Mutating a minibinder against the RGS domain of RGS14

The target is the RGS domain of mouse Regulator of G-protein signaling 14.

Target sequence: SFERLLQDPRGLAYFTEFLKKEFSAENVTFWKACERFQQIPASDTKQLAQEAHNIYHEFLSSQALSPVNIDRQAWLSEEVLAQPRPDMFRAQQLQIFNLMKFDSYARFVKSPLYQECL

Starting binder sequence: MEELLERYEEIADTDDFDKFFEVFEEYRDEYKEAGKGELFEVLFRRAKESRDKYIIRYLFNKLLRLYREILAEQ

Predicted starting complex, target first:
């Protein structure tokens, strides 16, 4: 399953290479960053602030270098960075998870890279 | 040089995807000359085959981002 693929280091590496071939690796990079972010303790406000800033400006701002495609409904303004929380990116992460699951993964399992991974 | 970026901004908010295809088709050879021809064809074909407006816009946004990378490497 896609969920198991993301938990398996070998499977994740192959899927990442597939995404690079489709110019879509920002999706899995963003997903991974959000996974690590949600593990930061709520009490660690310095780390939360720094990592929230890094994720927002890398992937979510209008000037992002590796922009991910987020629906207007889940758009985040920069003002959220004033009070970061470990769960602040969960909606965006879910959208990107579903994009990968229902778009990229469907092609990946039919690809030569998937056959090599088996 | 940046003509594709300007033309994209003029149509980006529309649902006239035939125009999107027409515009990006004109730049096919530029992608190919920059060594990105195969990636252009993969993304362009996926957009043509899709029936989902969200996916079509997503793929054209990727083509535009790829074009920006070509310009940055020049």

All structures and outcomes here are computed predictions, and none has been tested experimentally.

What happens if Arg65Tyr puts an aromatic ring in place of a positive charge on the binder's helix 4?

Prediction: The modelled interaction gets slightly weaker. Both side chains rest against target Phe23 and Pro67, but tyrosine trades the salt bridge with target Glu26 for a hydrogen bond to the backbone of target Leu65. Some packing on target Phe23 and Ser24 also disappears elsewhere, so the new bond seems not quite to cover the losses. The starting sequence remains the working design.

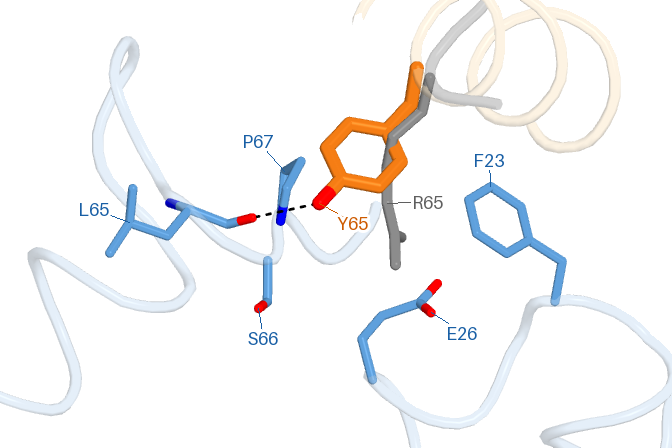
Arg65Tyr near target Phe23, Glu26, Leu65 and Pro67, with the old side chain gray, the new one orange and target residues blue. Here and below, any dashes link polar atoms that lie close in one sampled model; some don't hold up in repeat predictions, and the text doesn't count them.

How does the binder respond to Asn61Leu, a turn earlier on that helix?

Prediction: It interacts more weakly in the model. Asn61 only grazes target Asn69, and the mutant cannot be placed reliably. A polar side chain may suit this spot better, though so faint a contact explains little. Asn61 stays.

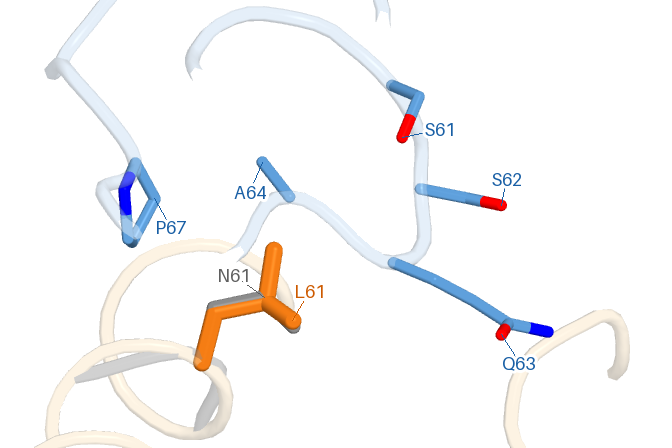
Asn61Leu, with the old binder laid onto the new pose, near target Ser61, Gln63, Ala64 and Pro67.

What does Tyr58His, exchanging one polar ring for another on helix 4, do?

Prediction: The modelled interaction becomes far weaker. Tyr58 hydrogen bonds to target Ser24 and Asn27 while lying against target Asn69 and Leu99. With histidine, the binder's placement is uncertain. The shorter side chain probably cannot combine that reach with that packing, and the working design keeps tyrosine.

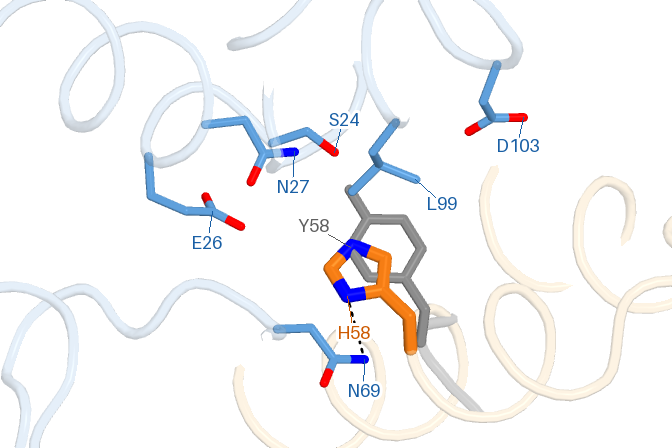
Tyr58His among target Ser24, Asn27, Asn69 and Leu99.

And Lys62Met, which gives helix 4 a neutral side chain of similar length?

Prediction: A much weaker modelled interaction results. Lys62 packs against target Phe23 and Ser24, hydrogen bonds to the backbone of that phenylalanine and forms a salt bridge with target Glu26. No dependable pose emerges for methionine, which could offer packing but neither polar bond, so the charged tip appears important. Lys62 is retained.

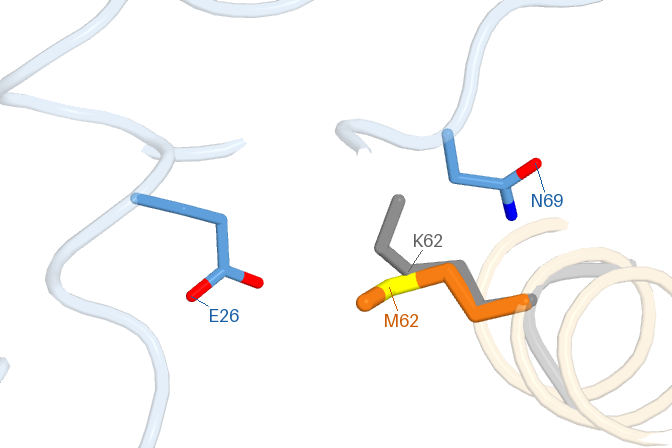
Lys62Met, with the old binder overlaid on the new pose, beside target Glu26 and Asn69.

On the binder's helix 3, what follows from Arg46Ala?

Prediction: The modelled interaction gets stronger. Arg46 forms salt bridges with target Glu22 and Asp103, but sits close to the positive charge of target Arg107. Alanine simply packs against that arginine, and binder Val42 gains contact with target Glu22. Relief from repulsion plausibly outweighs the lost bridges. Ala46 enters the working design.

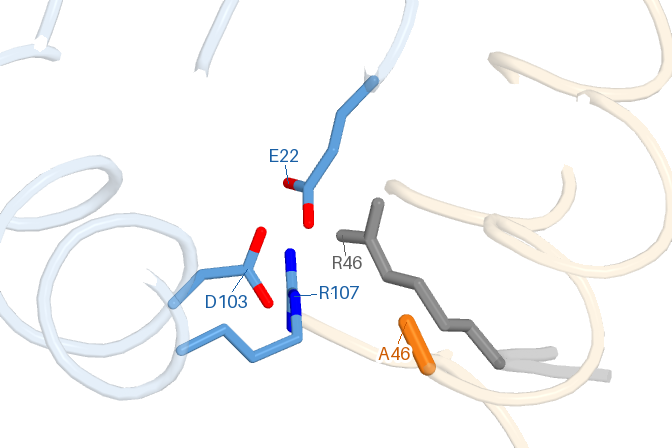
Arg46Ala beside target Glu22, Asp103 and Arg107.

What should we expect from Glu30Ile, a hydrophobic replacement on helix 2?

Prediction: This strengthens the modelled interaction. Neither residue holds a contact with the target. Elsewhere, binder Tyr54 gains packing on target Leu99 and binder Asn61 hydrogen bonds to target Asn69, while binder Leu39, Val42 and Ala46 lose some packing. The effect may be indirect, through how the helices settle, but its cause is unclear. Ile30 is carried forward.

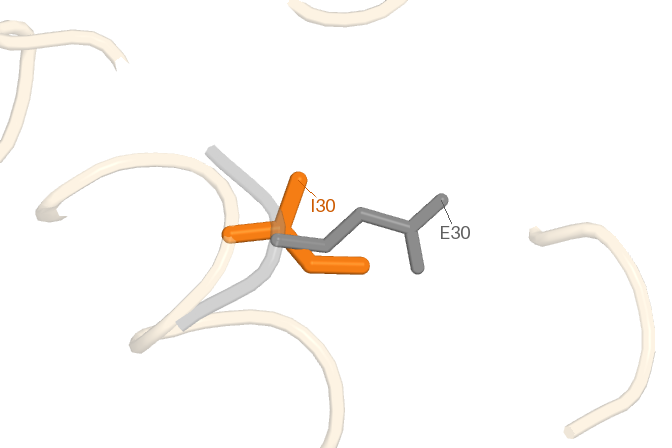
Glu30Ile, with no target residue close enough to draw.

How does the larger ring of Tyr54Trp fare on helix 4?

Prediction: The modelled interaction is about as strong as before. Tyrosine hydrogen bonds to the backbone of target Asn69 and touches target Asp71, Gln95 and Leu99. Tryptophan lacks that bond and lies against target Ile70, Asp71 and Leu99, while binder Leu39 and Val42 gain packing. Gains and losses seem to cancel, and Tyr54 stays.

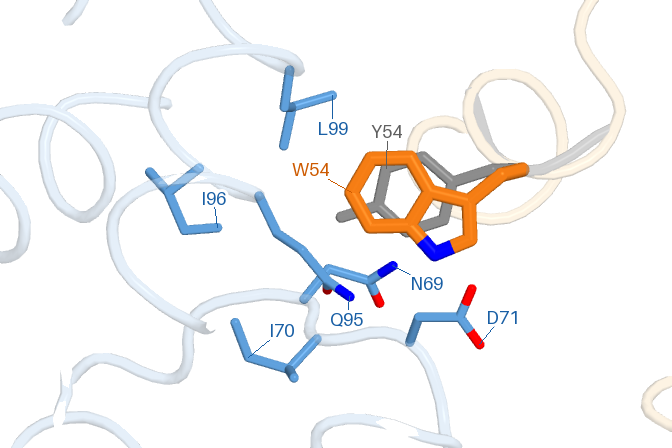
Tyr54Trp with target Asn69, Ile70, Asp71, Gln95 and Leu99.

Suppose Leu39Glu adds an acid to helix 3. What then?

Prediction: The modelled interaction weakens. Leucine touches target Glu22, whereas glutamate lies against target Phe23, perhaps avoiding a like charge. Binder Glu38 and Val42 gain packing nearby, but binder Tyr54 loses its hold on the target's Asn69 backbone and Leu99, and binder Ile55 leaves target Phe102. Helix 3 may be gaining at the expense of helix 4. The working design is unchanged.

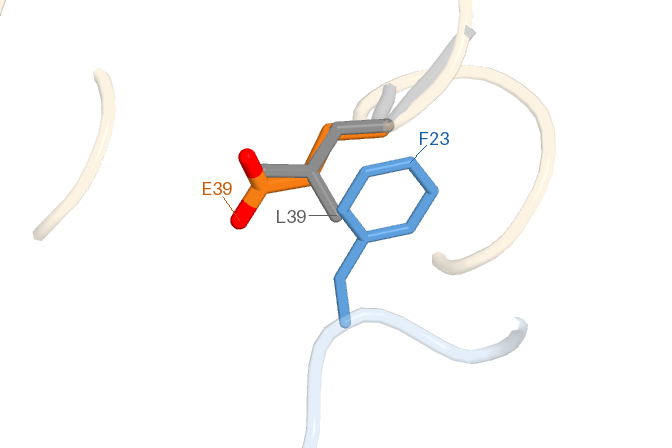
Leu39Glu beside target Phe23, with the old binder laid onto the new pose.

What comes of changing helix 4 with Tyr58Arg + Arg65Lys?

Prediction: The pair leaves the modelled interaction far weaker. With no trustworthy pose, the new contacts are unknown. Losing the tyrosine that bonds to target Ser24 and Asn27 is a likely cause, given Tyr58His, but lysine may also disturb the contacts of binder Arg65 with target Phe23, Glu26 and Pro67. Neither mutation is kept.

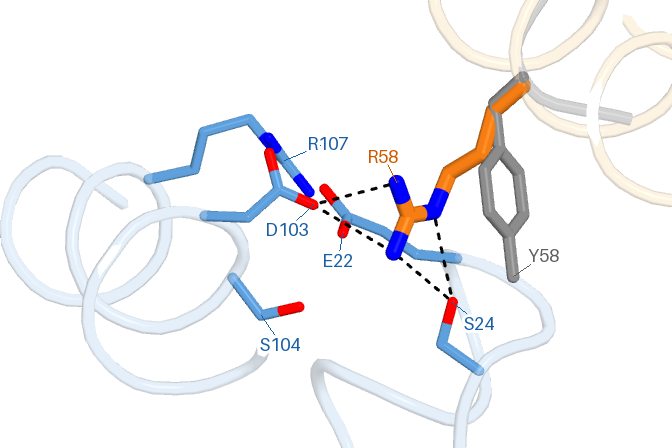
Tyr58Arg, with the old binder overlaid on the new pose, near target Glu22, Ser24, Asp103 and Arg107.

Back on helix 3, what is the effect of Ala46Trp?

Prediction: The modelled interaction weakens sharply. In the working design, alanine just brushes target Asp103 and Arg107, and with tryptophan the binder finds no convincing placement. The rigid double ring is presumably too bulky for this space. Ala46 remains.

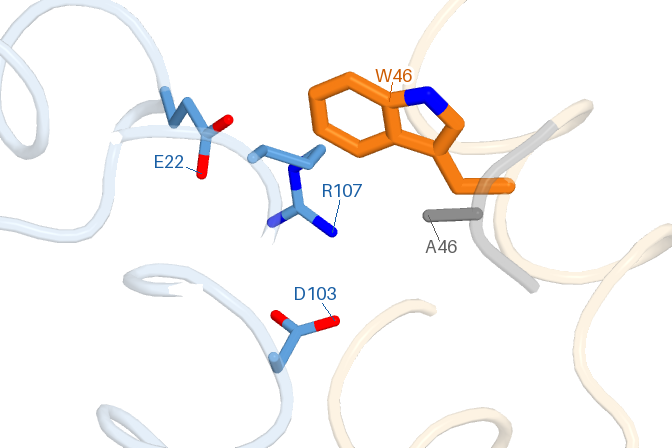
Ala46Trp near target Glu22, Asp103 and Arg107.

What about Leu39Glu + Leu43Phe + Leu59His, spanning helices 3 and 4?

Prediction: Together they make the modelled interaction stronger. Binder Leu43 and Leu59 hardly reach target Glu22 and Asp103, respectively. Now Phe43 packs against target Phe23, and His59 touches and hydrogen bonds to target Asp103. Binder residue 39 again moves from target Glu22 to Phe23, where binder Glu38 and Val42 also gather. Meanwhile, binder Tyr58 loses its bond to target Ser24, and binder Lys62 loses some packing.

Since Leu39Glu alone is unfavorable, the benefit probably involves the aromatic pairing, the polar partner for the aspartate, or both, and this trial cannot separate them. All three mutations join the working design.

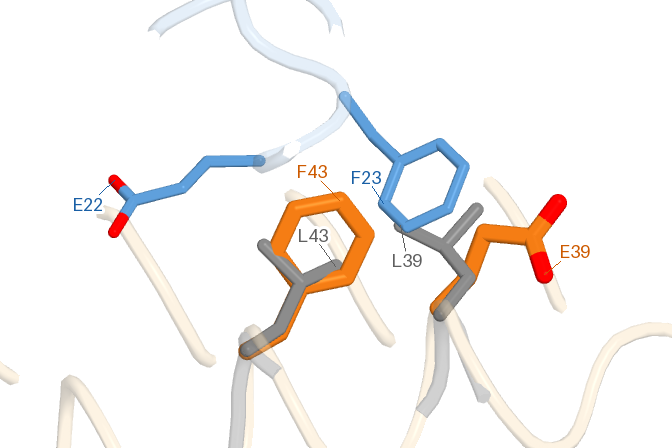
Leu39Glu + Leu43Phe by target Glu22 and Phe23, with the old binder laid onto the new pose.

How does shortening an acid on helix 3, with Glu49Asp, play out?

Prediction: The strength of the modelled interaction is essentially unchanged. Neither acid makes lasting contact with the target. Binder His59 loses its packing on target Asp103 at no apparent cost, and Glu49 stays.

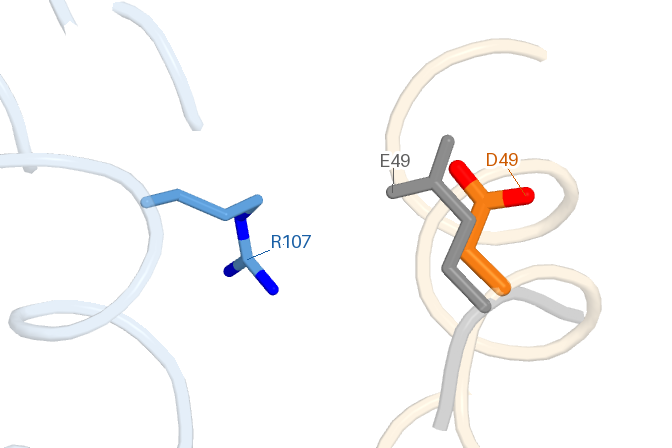
Glu49Asp with target Arg107.

What happens when Gly37Ser adds a small side chain to the same helix?

Prediction: The modelled interaction holds about level. Neither glycine nor serine engages the target steadily, and the same His59 packing slips away with little effect. The working design keeps Gly37.

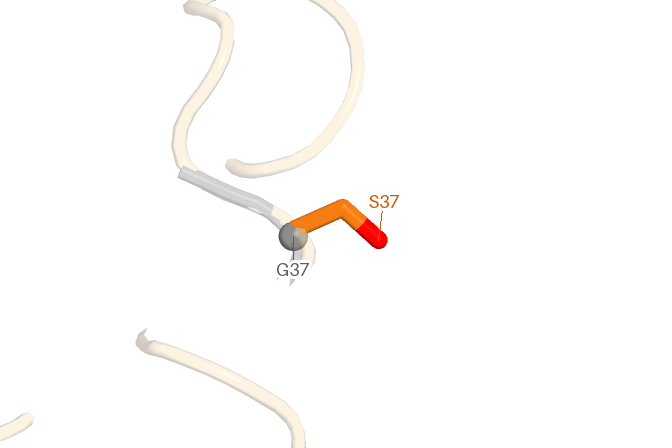
Gly37Ser, with no target residue near enough to show.

Where does Val42Met + Ala46His, on neighboring turns of helix 3, take us?

Prediction: The modelled interaction grows stronger. Methionine lies against target Glu22 and Phe23, as valine does. Where alanine only skims target Arg107, histidine hydrogen bonds to it and packs against both it and target Glu22. Binder His59 loses packing on target Asp103 but keeps its hydrogen bond. A neutral histidine at position 46 could fill the space without arginine's charge or tryptophan's bulk, although methionine may contribute too. Both mutations are adopted.

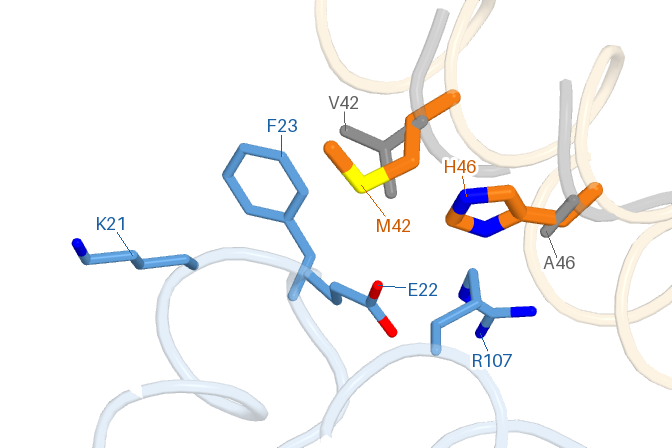
Val42Met + Ala46His with target Lys21, Glu22, Phe23 and Arg107.

What if His46Arg + His59Leu restores two starting residues in this setting?

Prediction: The modelled interaction gets much weaker. Arg46 regains salt bridges with target Glu22 and Asp103, but puts a like charge beside target Arg107 in place of a hydrogen bond. Leu59 cannot keep the bond to target Asp103. Binder Tyr54 gains a hydrogen bond to target Asn69, yet it loses packing on target Leu99, as binder Ile55 does on target Phe102. Repulsion fits the earlier Arg46Ala result, though either mutation could contribute here. Both histidines stay.

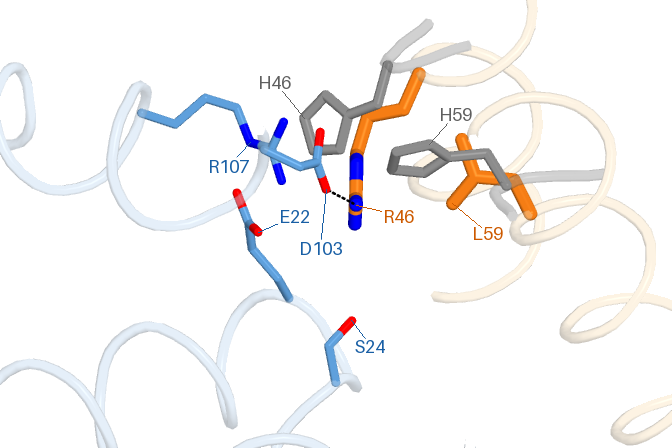
His46Arg + His59Leu near target Glu22, Ser24, Asp103 and Arg107.

How does the binder fare with Glu41Asp + Arg51Glu + Tyr67Phe, in helix 3, a loop and helix 4?

Prediction: Its modelled interaction is weaker. None of these positions keeps a contact with the target before or after, so the contacts do not explain the result. The mutations are set aside.

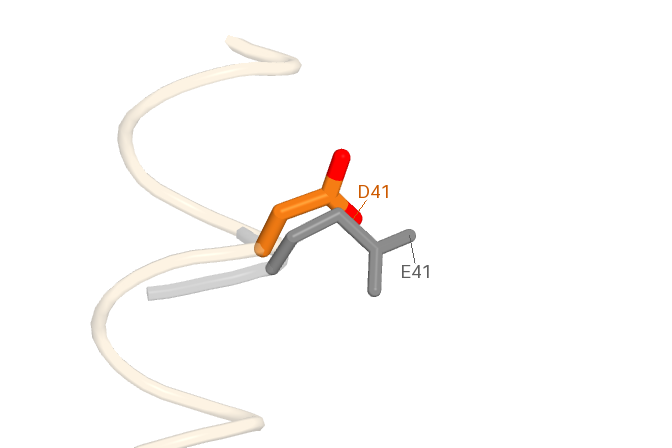
Glu41Asp, with no target residue within drawing range.

The best design overall therefore carries Glu30Ile + Leu39Glu + Val42Met + Leu43Phe + Arg46His + Leu59His. Its interface is confidently predicted, and its modelled interaction is far stronger than that of the starting binder.

Final binder sequence: MEELLERYEEIADTDDFDKFFEVFEEYRDIYKEAGKGEEFEMFFRHAKESRDKYIIRYHFNKLLRLYREILAEQ

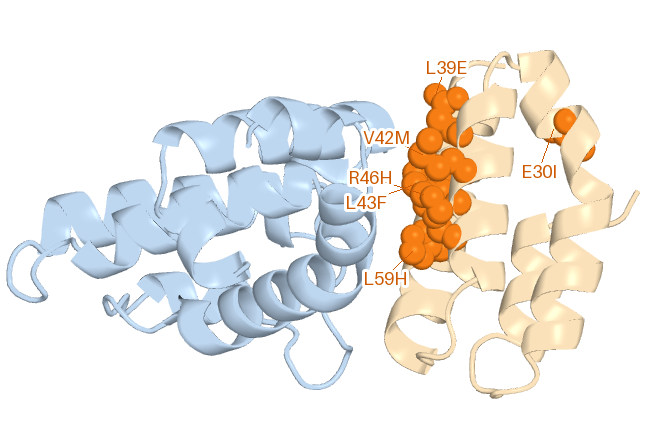
The whole final complex, with the target pale blue, the binder pale orange and side chains that differ from the start as orange spheres.

So what does this target want from a binder? On helix 4, the predictions favor Tyr58, which hydrogen bonds to target Asn27 and packs against target Asn69 and Leu99, and Lys62, whose charged tip meets target Glu26 and the backbone of target Phe23. Around them, they favor polar residues, Asn61 facing target Asn69 and His59 facing target Asp103, and slightly prefer arginine to tyrosine at binder position 65. Binder position 54 accepts tyrosine or tryptophan, while the neighboring Ile55 covers target Phe102.

On helix 3, the favored design surrounds target Phe23 with Glu38, Glu39, Met42 and Phe43, and offers target Arg107 a medium-sized hydrogen bonding partner in His46. The support for Glu39, Met42, Phe43 and both histidines comes only from combined mutations. The predictions argue against arginine or tryptophan at binder position 46, Leu39Glu on its own, and the replacements tried for Tyr58, Asn61 and Lys62. They also favor isoleucine over glutamate at binder position 30, so residues away from the interface deserve attention too.